Substitutions in a minibinder against Ycf3

A tyrosine on a short loop between two helices marks this site on the photosystem I assembly protein Ycf3 from an unclassified Methanothrix. Every structure here was modelled, and each effect on binding was a computational judgement of the interface, never a measurement.

The target, possibly one domain of the protein: MKGLDLYNDDKIEESLQAYNRALELNPNDAEAWNNKGIDEGLLGRYDDALVSFSNAVAINESYAEAWYNMGVIYDYKGYYMTAVQAYKKATQLNPSYQKALVRRNADTDIVMARSLSCACSDPIILV

The starting binder, a 73-residue helical minibinder: SELSDEEVERVLERAKRWKIIPPEHLKKLKTPEDRRRIARLALRVLEAMEEGPDEEEVERHYEEMMRELERIQ

Predicted structure:
């Protein structure tokens, strides 16, 4: 980890603790859950981030940004088809959400390129 | 026709290896019935990918699989 990244991690942790305090006062704050998930994702705490974003969409099912951010976490984990589904939800909720559309298309291309590679080396069941 | 128990586990392992199914969803598949149901759906995804890259076909099968995974909890 570079020295600047370590400094930034300390600031993100302080931000995360502030959101945790806010959620103690109001657990029904979808925006606070989403922002907590962003901080957790920036710290590489991907499973925690997914829980926080899931809480955000459970409170507000039309929260396009929270769906988009779930997609970004699945991207970091390499689950590109799962990310596509999250970005699709975000673009359904906000059709002008260009970041989500761009990532959806990029991840779809990765999945399709993987499928061409898969046909050469992995018999599906009876090997 | 129907997948044997060994085939079910091989399909699920392939779905895990190719990152088709996130691990938090795989961990929730406790019963052989649930594992078989998801394996059949995952196989449709894998077959659609191998048949040729029809993006909409692959997405449709994947959406069906993810809906069932969410229902199983």

Each step altered the reference, meaning the best binder so far, and was compared with it.

The first step put glutamine in place of Trp18, which ended the binder's first helix, lay against target Arg114 and Cys118, and hydrogen-bonded to Arg114 and Asp122. The substitution was expected to improve binding, and the variant became the reference. Gln18 only grazed Arg114, and binder Arg14 and Met49 also lost packing, so the contacts did not explain the gain.

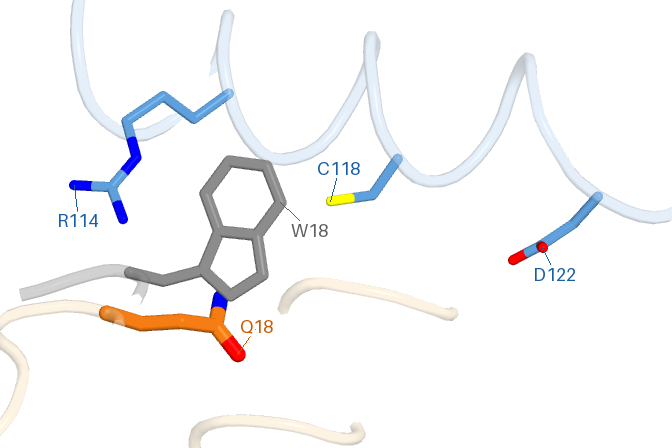
Glutamine in place of Trp18 near target Arg114, Cys118 and Asp122, with the old side chain gray, the new one orange and target residues blue. Each close-up shows one of several predicted models, with close polar atoms joined by dashes; a bond that most other predictions lack is treated as absent in the text.

Next came arginine in place of Glu51, a third-helix residue with no lasting target contact. Under this substitution predicted binding was essentially unaffected, and the reference stood. Arg51 made no lasting contact either, which probably explained why the charge reversal mattered little.

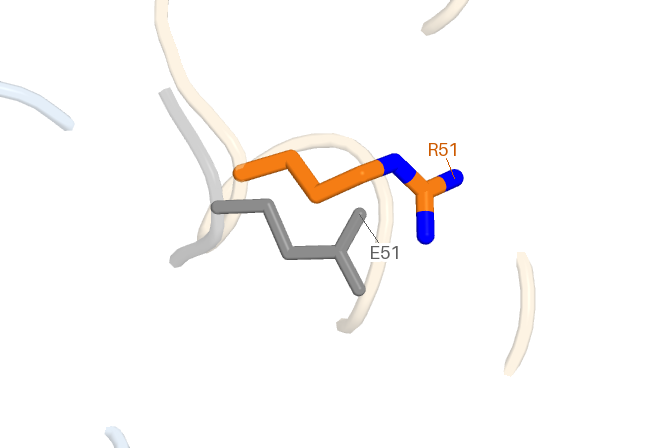
Arginine in place of Glu51, with no target residue close enough to draw.

Leucines then replaced Glu50, which brushed target Ala119, and Tyr62, which sat on the fourth helix against target Met81, Thr82 and Gln85 and hydrogen-bonded to the side chain and backbone of Thr82. Following these substitutions, predicted binding was sharply reduced. No reliable complex emerged. Losing the ring and hydroxyl seemed the likelier cause, though the pair was not separated.

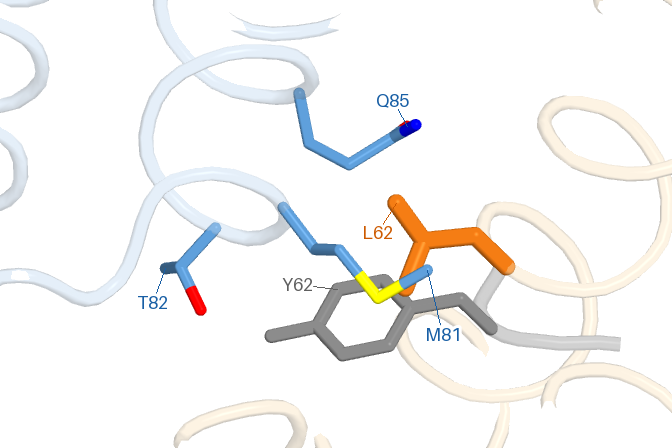
Leucine in place of Tyr62, with target Met81, Thr82 and Gln85.

Aspartates went in for Glu24, a second-helix residue hydrogen-bonded to target Tyr74, and Glu63, which lay against target Gln85 and formed a salt bridge with Lys88. The pair was computed to reduce affinity and was dropped. Asp63 kept the bridge and hydrogen-bonded to Gln85, but Asp24 hardly reached Tyr74, suggesting that one methylene mattered there.

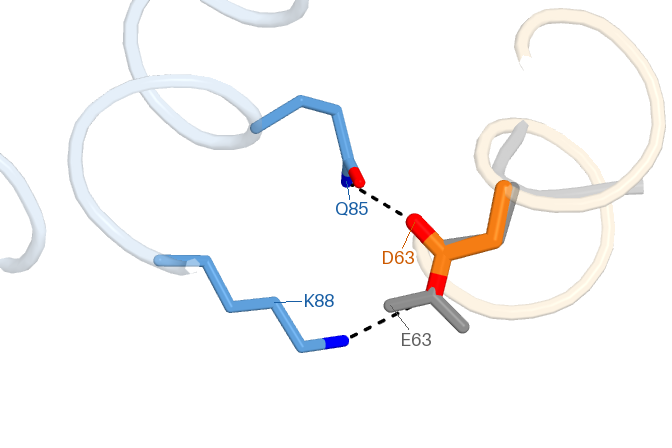
Aspartate in place of Glu63, with target Gln85 and Lys88.

Tyrosine was tried in place of Pro22, a loop residue nestled against target Tyr74, Tyr79 and Thr82, with serine in place of Glu63, the partner of target Lys88. This was expected to weaken binding. Tyr22 reached target Asp47, Leu50 and Lys77 but left Thr82, while Glu24 lost its hydrogen bond and Ser63 made no salt bridge. Either substitution could have been responsible.

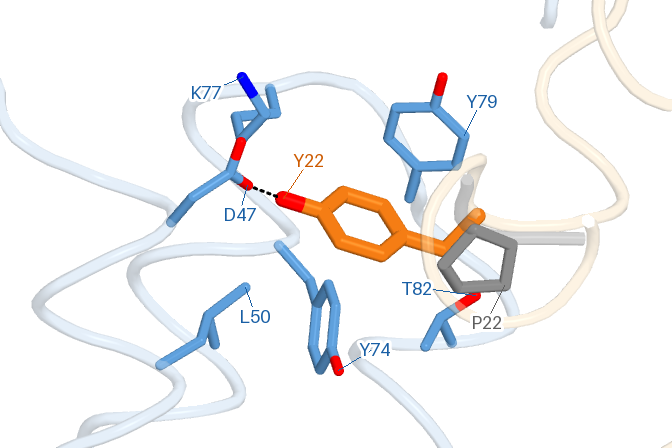
Tyrosine in place of Pro22, with target Asp47, Leu50, Tyr74, Lys77, Tyr79 and Thr82.

Glutamate then replaced Pro53, which rested on target Met112 and Leu116, and histidine replaced Glu59, loosely adjacent to target Val84, Gln85, Lys88 and Thr108. Under this pair, modelled binding was worse. His59 settled against Val84, but Glu53 scarcely met Met112. A charge probably suited that nonpolar patch poorly, and removing an acid near Lys88 may have contributed.

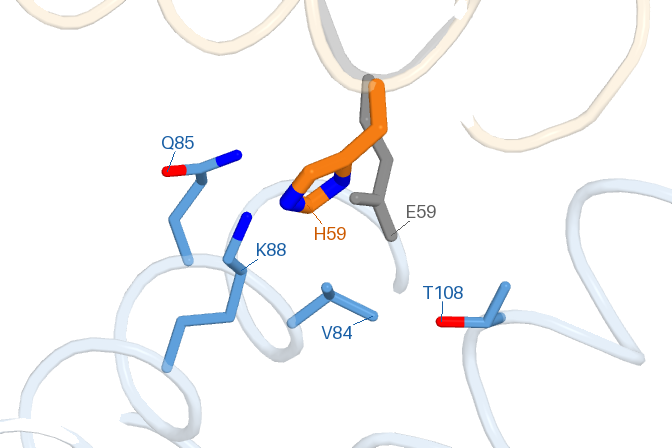
Histidine in place of Glu59, with target Val84, Gln85, Lys88 and Thr108.

Another step put arginine in place of Lys19, a loop residue lying along target Gly78 and Tyr79 and hydrogen-bonded to the Lys77 backbone, and glutamate in place of Tyr62, the ring against target Met81 and Thr82. Following these substitutions, computed binding fell steeply. The binder found no dependable placement, and with both contact points altered, neither alone could be blamed.

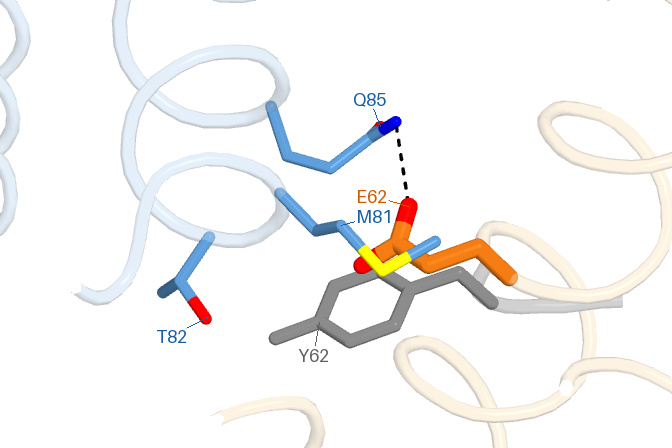
Glutamate in place of Tyr62, with target Met81, Thr82 and Gln85.

Tyrosine in place of Lys19, beside that same target loop, was then tried alone. It was predicted to be a strongly affinity-reducing change, and the complex could not be modelled with confidence. Presumably a rigid ring could not mimic lysine, whose flexible chain can follow a loop and offer an amine to a backbone carbonyl.

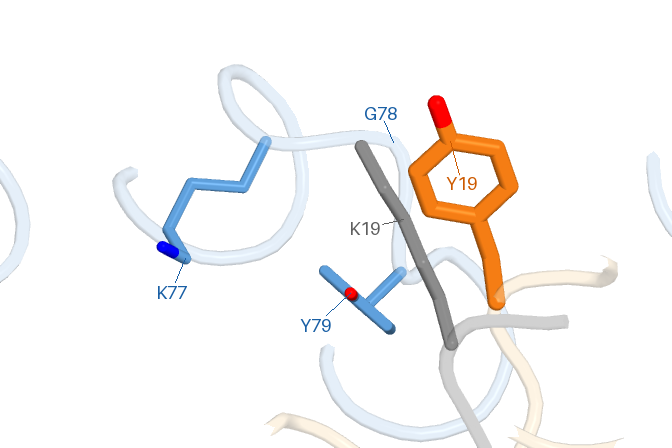
Tyrosine in place of Lys19, with target Lys77, Gly78 and Tyr79.

Aspartate followed in place of Gln18, which only grazed target Arg114. It was expected to leave binding about as it was, so glutamine stayed. Asp18 skimmed Arg114 and Cys118 without forming a salt bridge, and some packing gained elsewhere brought no clear benefit.

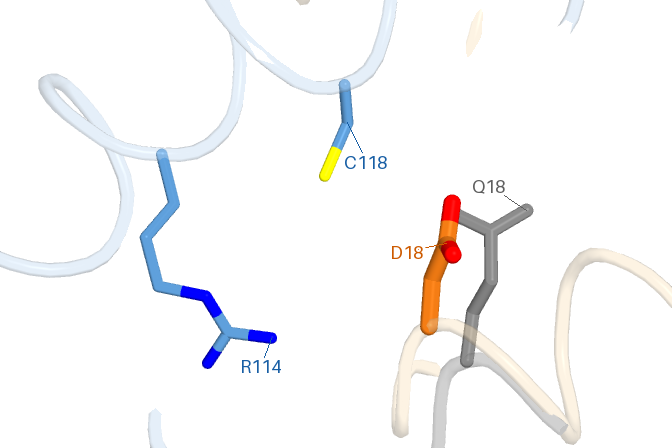
Aspartate in place of Gln18, with target Arg114 and Cys118.

Leucine then replaced loop residue Ile20, and phenylalanine replaced second-helix His25; the originals lightly touched target Thr82 and Tyr74, respectively. Under these substitutions predicted binding was better, and both entered the reference. The new residues touched the same partners just as lightly, although binder Met49 regained target Ser115. The contacts offered little explanation, and neither substitution could take sole credit.

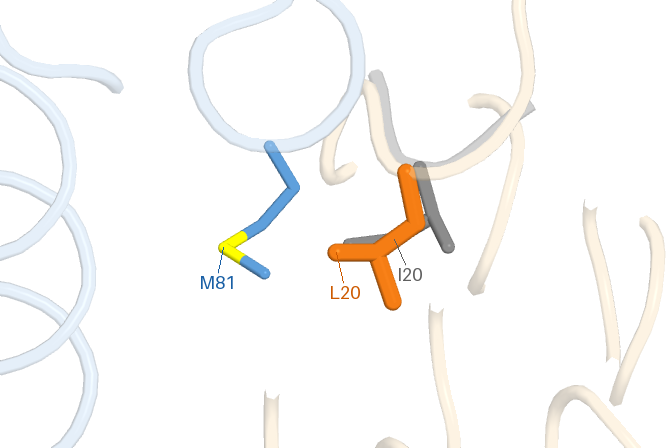
Leucine in place of Ile20, with target Met81.

Arginine went in for Leu26, which had no persistent target contact, and proline for Glu55, which began the fourth helix against target Thr108 and Met112, near the like charge of Asp109. Following this step, predicted binding was enhanced, and both were carried forward. Pro55 kept the packing, Arg26 brushed target Tyr79, and binder Val58 gained target Met81. Proline suits the start of a helix and probably relieved the repulsion, though Arg26 may also have helped.

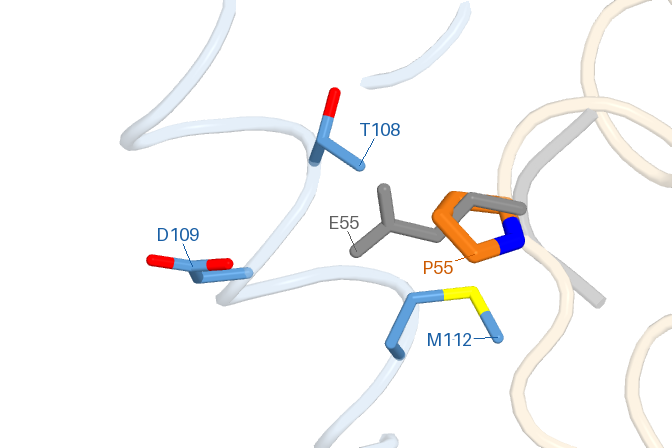
Proline in place of Glu55, with target Thr108, Asp109 and Met112.

Phenylalanine was next put in place of Ile21, at the edge of target Tyr79, with leucine in place of Glu51, which made no steady contact. The pair was computed to reduce affinity greatly. Phe21 merely skimmed Tyr79 and Thr82, Leu51 remained uninvolved, and the first helix actually gained contacts with target Asp122, Ile124 and Ile125. None of this accounted for the loss.

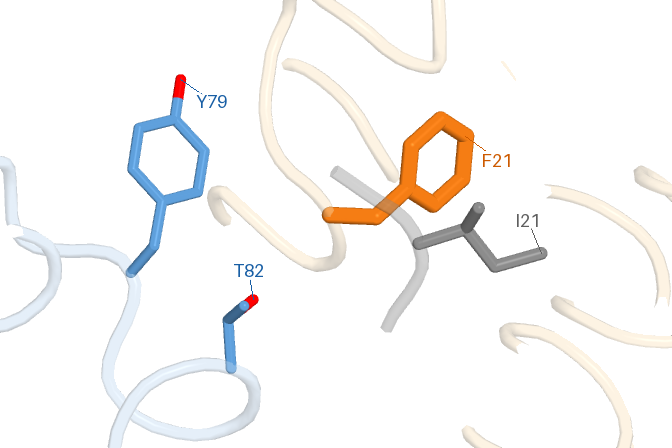
Phenylalanine in place of Ile21, with target Tyr79 and Thr82.

Glutamate then replaced Arg40, a third-helix residue clear of the target, and aspartate replaced Glu63, beside target Gln85 and Lys88. Binding was expected to stay about the same, and the reference was retained. Glu40 remained out of contact and Asp63 held the salt bridge, while Gln85 traded binder Tyr62 for Met66. The preserved charge at 63 was probably sufficient.

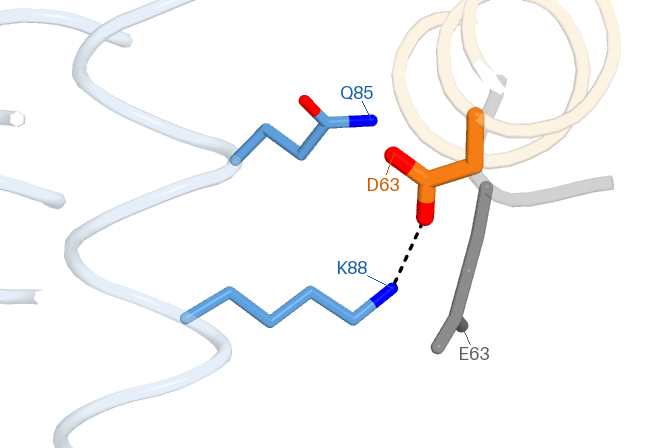
Aspartate in place of Glu63, with target Gln85 and Lys88.

Aspartate in place of Glu63, the partner of target Lys88, was also combined with leucine in place of Tyr62, which was hydrogen-bonded to target Thr82. Under this pair, predicted binding was far worse, with no trustworthy arrangement of the chains. Since Asp63 had just been tolerated, suspicion fell on leucine, which has neither a flat ring nor a hydroxyl.

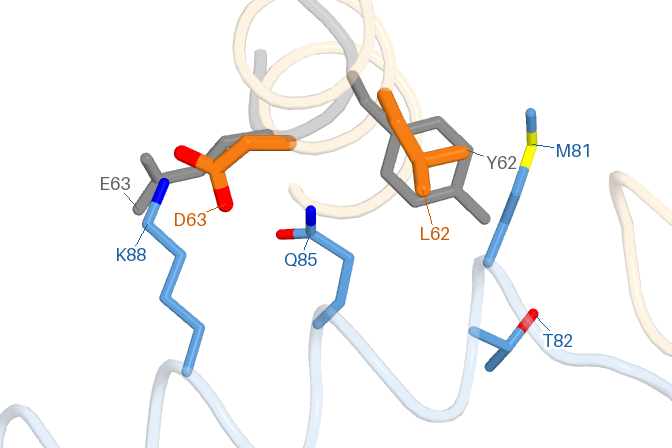
Leucine in place of Tyr62 and aspartate in place of Glu63, with target Met81, Thr82, Gln85 and Lys88.

Proline then replaced Glu51, still without a steady partner, and tyrosine replaced Asp54, a loop residue just touching target Met112. Following these substitutions, modelled binding was severely reduced, and the binder's position became uncertain. Proline might have distorted the end of the third helix, or losing aspartate might have uncapped the fourth.

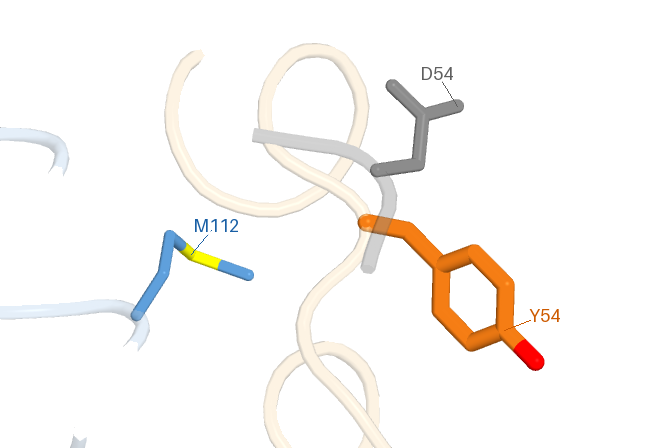
Tyrosine in place of Asp54 near target Met112, with the variant laid onto the reference pose.

Alanine in place of Glu24 was paired with phenylalanine in place of Tyr62; the originals hydrogen-bonded to target Tyr74 and Thr82, respectively. This was predicted to be an affinity-reducing change. Ala24 lost contact, while Phe62 kept the packing on Met81, Thr82 and Gln85 without the hydrogen bonds. The ring apparently sufficed to hold the complex together, and either polar loss could have caused the decline.

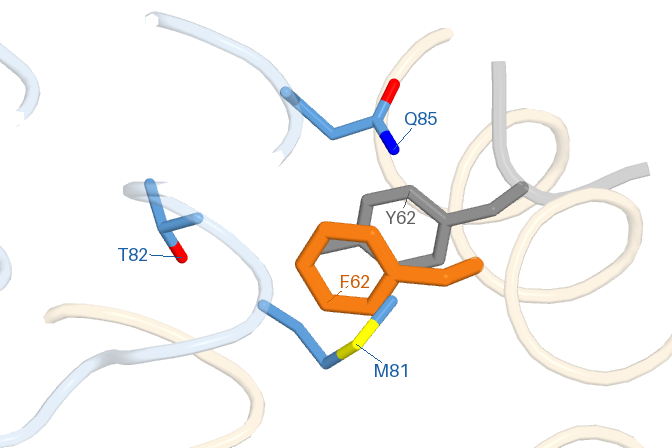
Phenylalanine in place of Tyr62, with target Met81, Thr82 and Gln85.

Tyrosine went in for Glu50, by now without a steady contact, and aspartate for Pro55, which lay on target Thr108 and Met112. These were expected to weaken binding. Tyr50 reached target Cys120 and Ile125, and Asp55 kept the existing packing. Returning an acid to the neighbourhood of target Asp109 was a plausible cause, though it was not isolated.

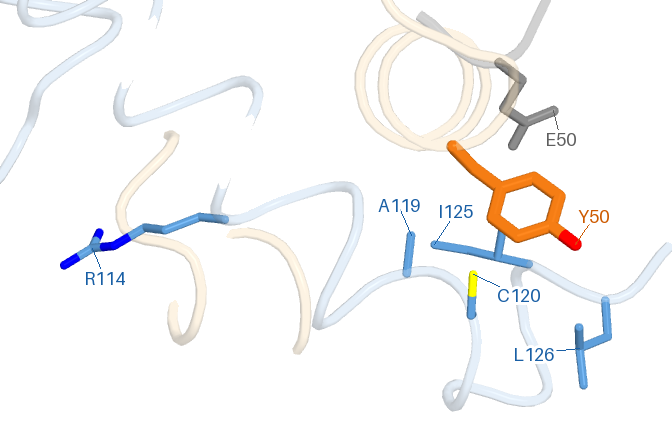
Tyrosine in place of Glu50, with target Arg114, Ala119, Cys120, Ile125 and Leu126.

Aspartate in place of Glu63, against target Gln85 and Lys88, was then tested alone. Under it, predicted binding was essentially unaffected, and glutamate stayed. Asp63 kept the salt bridge and hydrogen-bonded to Gln85. This tolerance pointed to Leu62 and, less directly, Asp24 as the causes of the losses when each had accompanied Asp63.

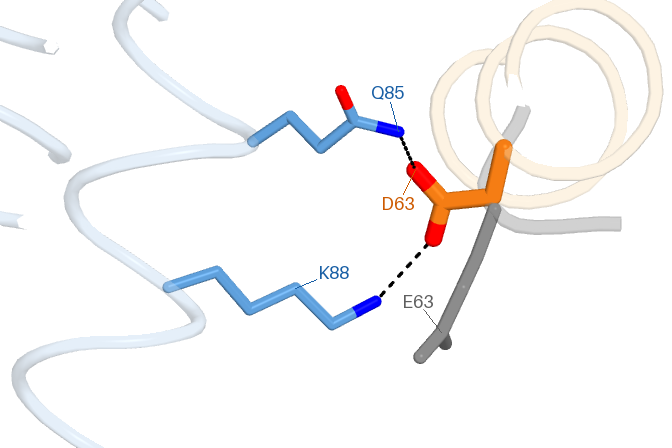
Aspartate in place of Glu63, with target Gln85 and Lys88.

The best design overall carried Gln18, Leu20, Phe25, Arg26 and Pro55. Its interface was modelled with confidence, and it was predicted to bind far better than the starting binder.

Its sequence: SELSDEEVERVLERAKRQKLIPPEFRKKLKTPEDRRRIARLALRVLEAMEEGPDPEEVERHYEEMMRELERIQ

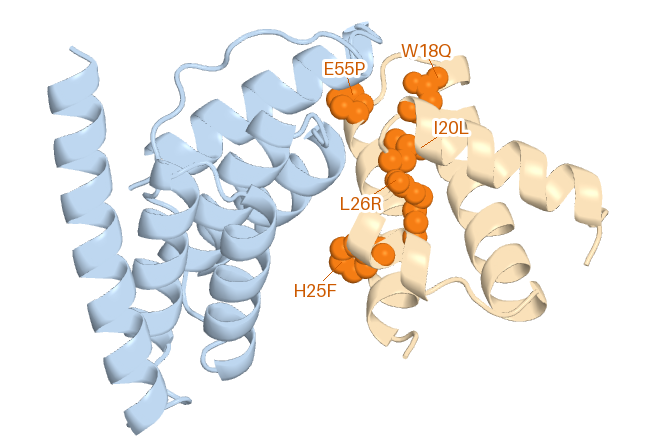
The whole final complex, with the target pale blue, the binder pale orange and side chains that differ from the start as orange spheres.

The predictions favored a binder that gripped the target's Tyr79 loop and the neighbouring helices. On the binder, that meant lysine at 19 for the target's Lys77 backbone, compact prolines at 22 and 23 against Tyr79, glutamate at 24 to reach Tyr74, and tyrosine at 62 against Met81, Thr82 and Gln85. Binder Pro55 and Val58 covered the nonpolar patch around target Met112, Glu59 paired with target Lys88 and Arg104, and either acid served at 63. The predictions disfavored tyrosine at binder position 19 and nonaromatic residues at 62 and, on evidence from paired substitutions only, bulky rings at 21 or 22, shorter side chains at 24, and acids at 53 or 55. Extra contacts with the target's C-terminal tail brought no evident predicted benefit.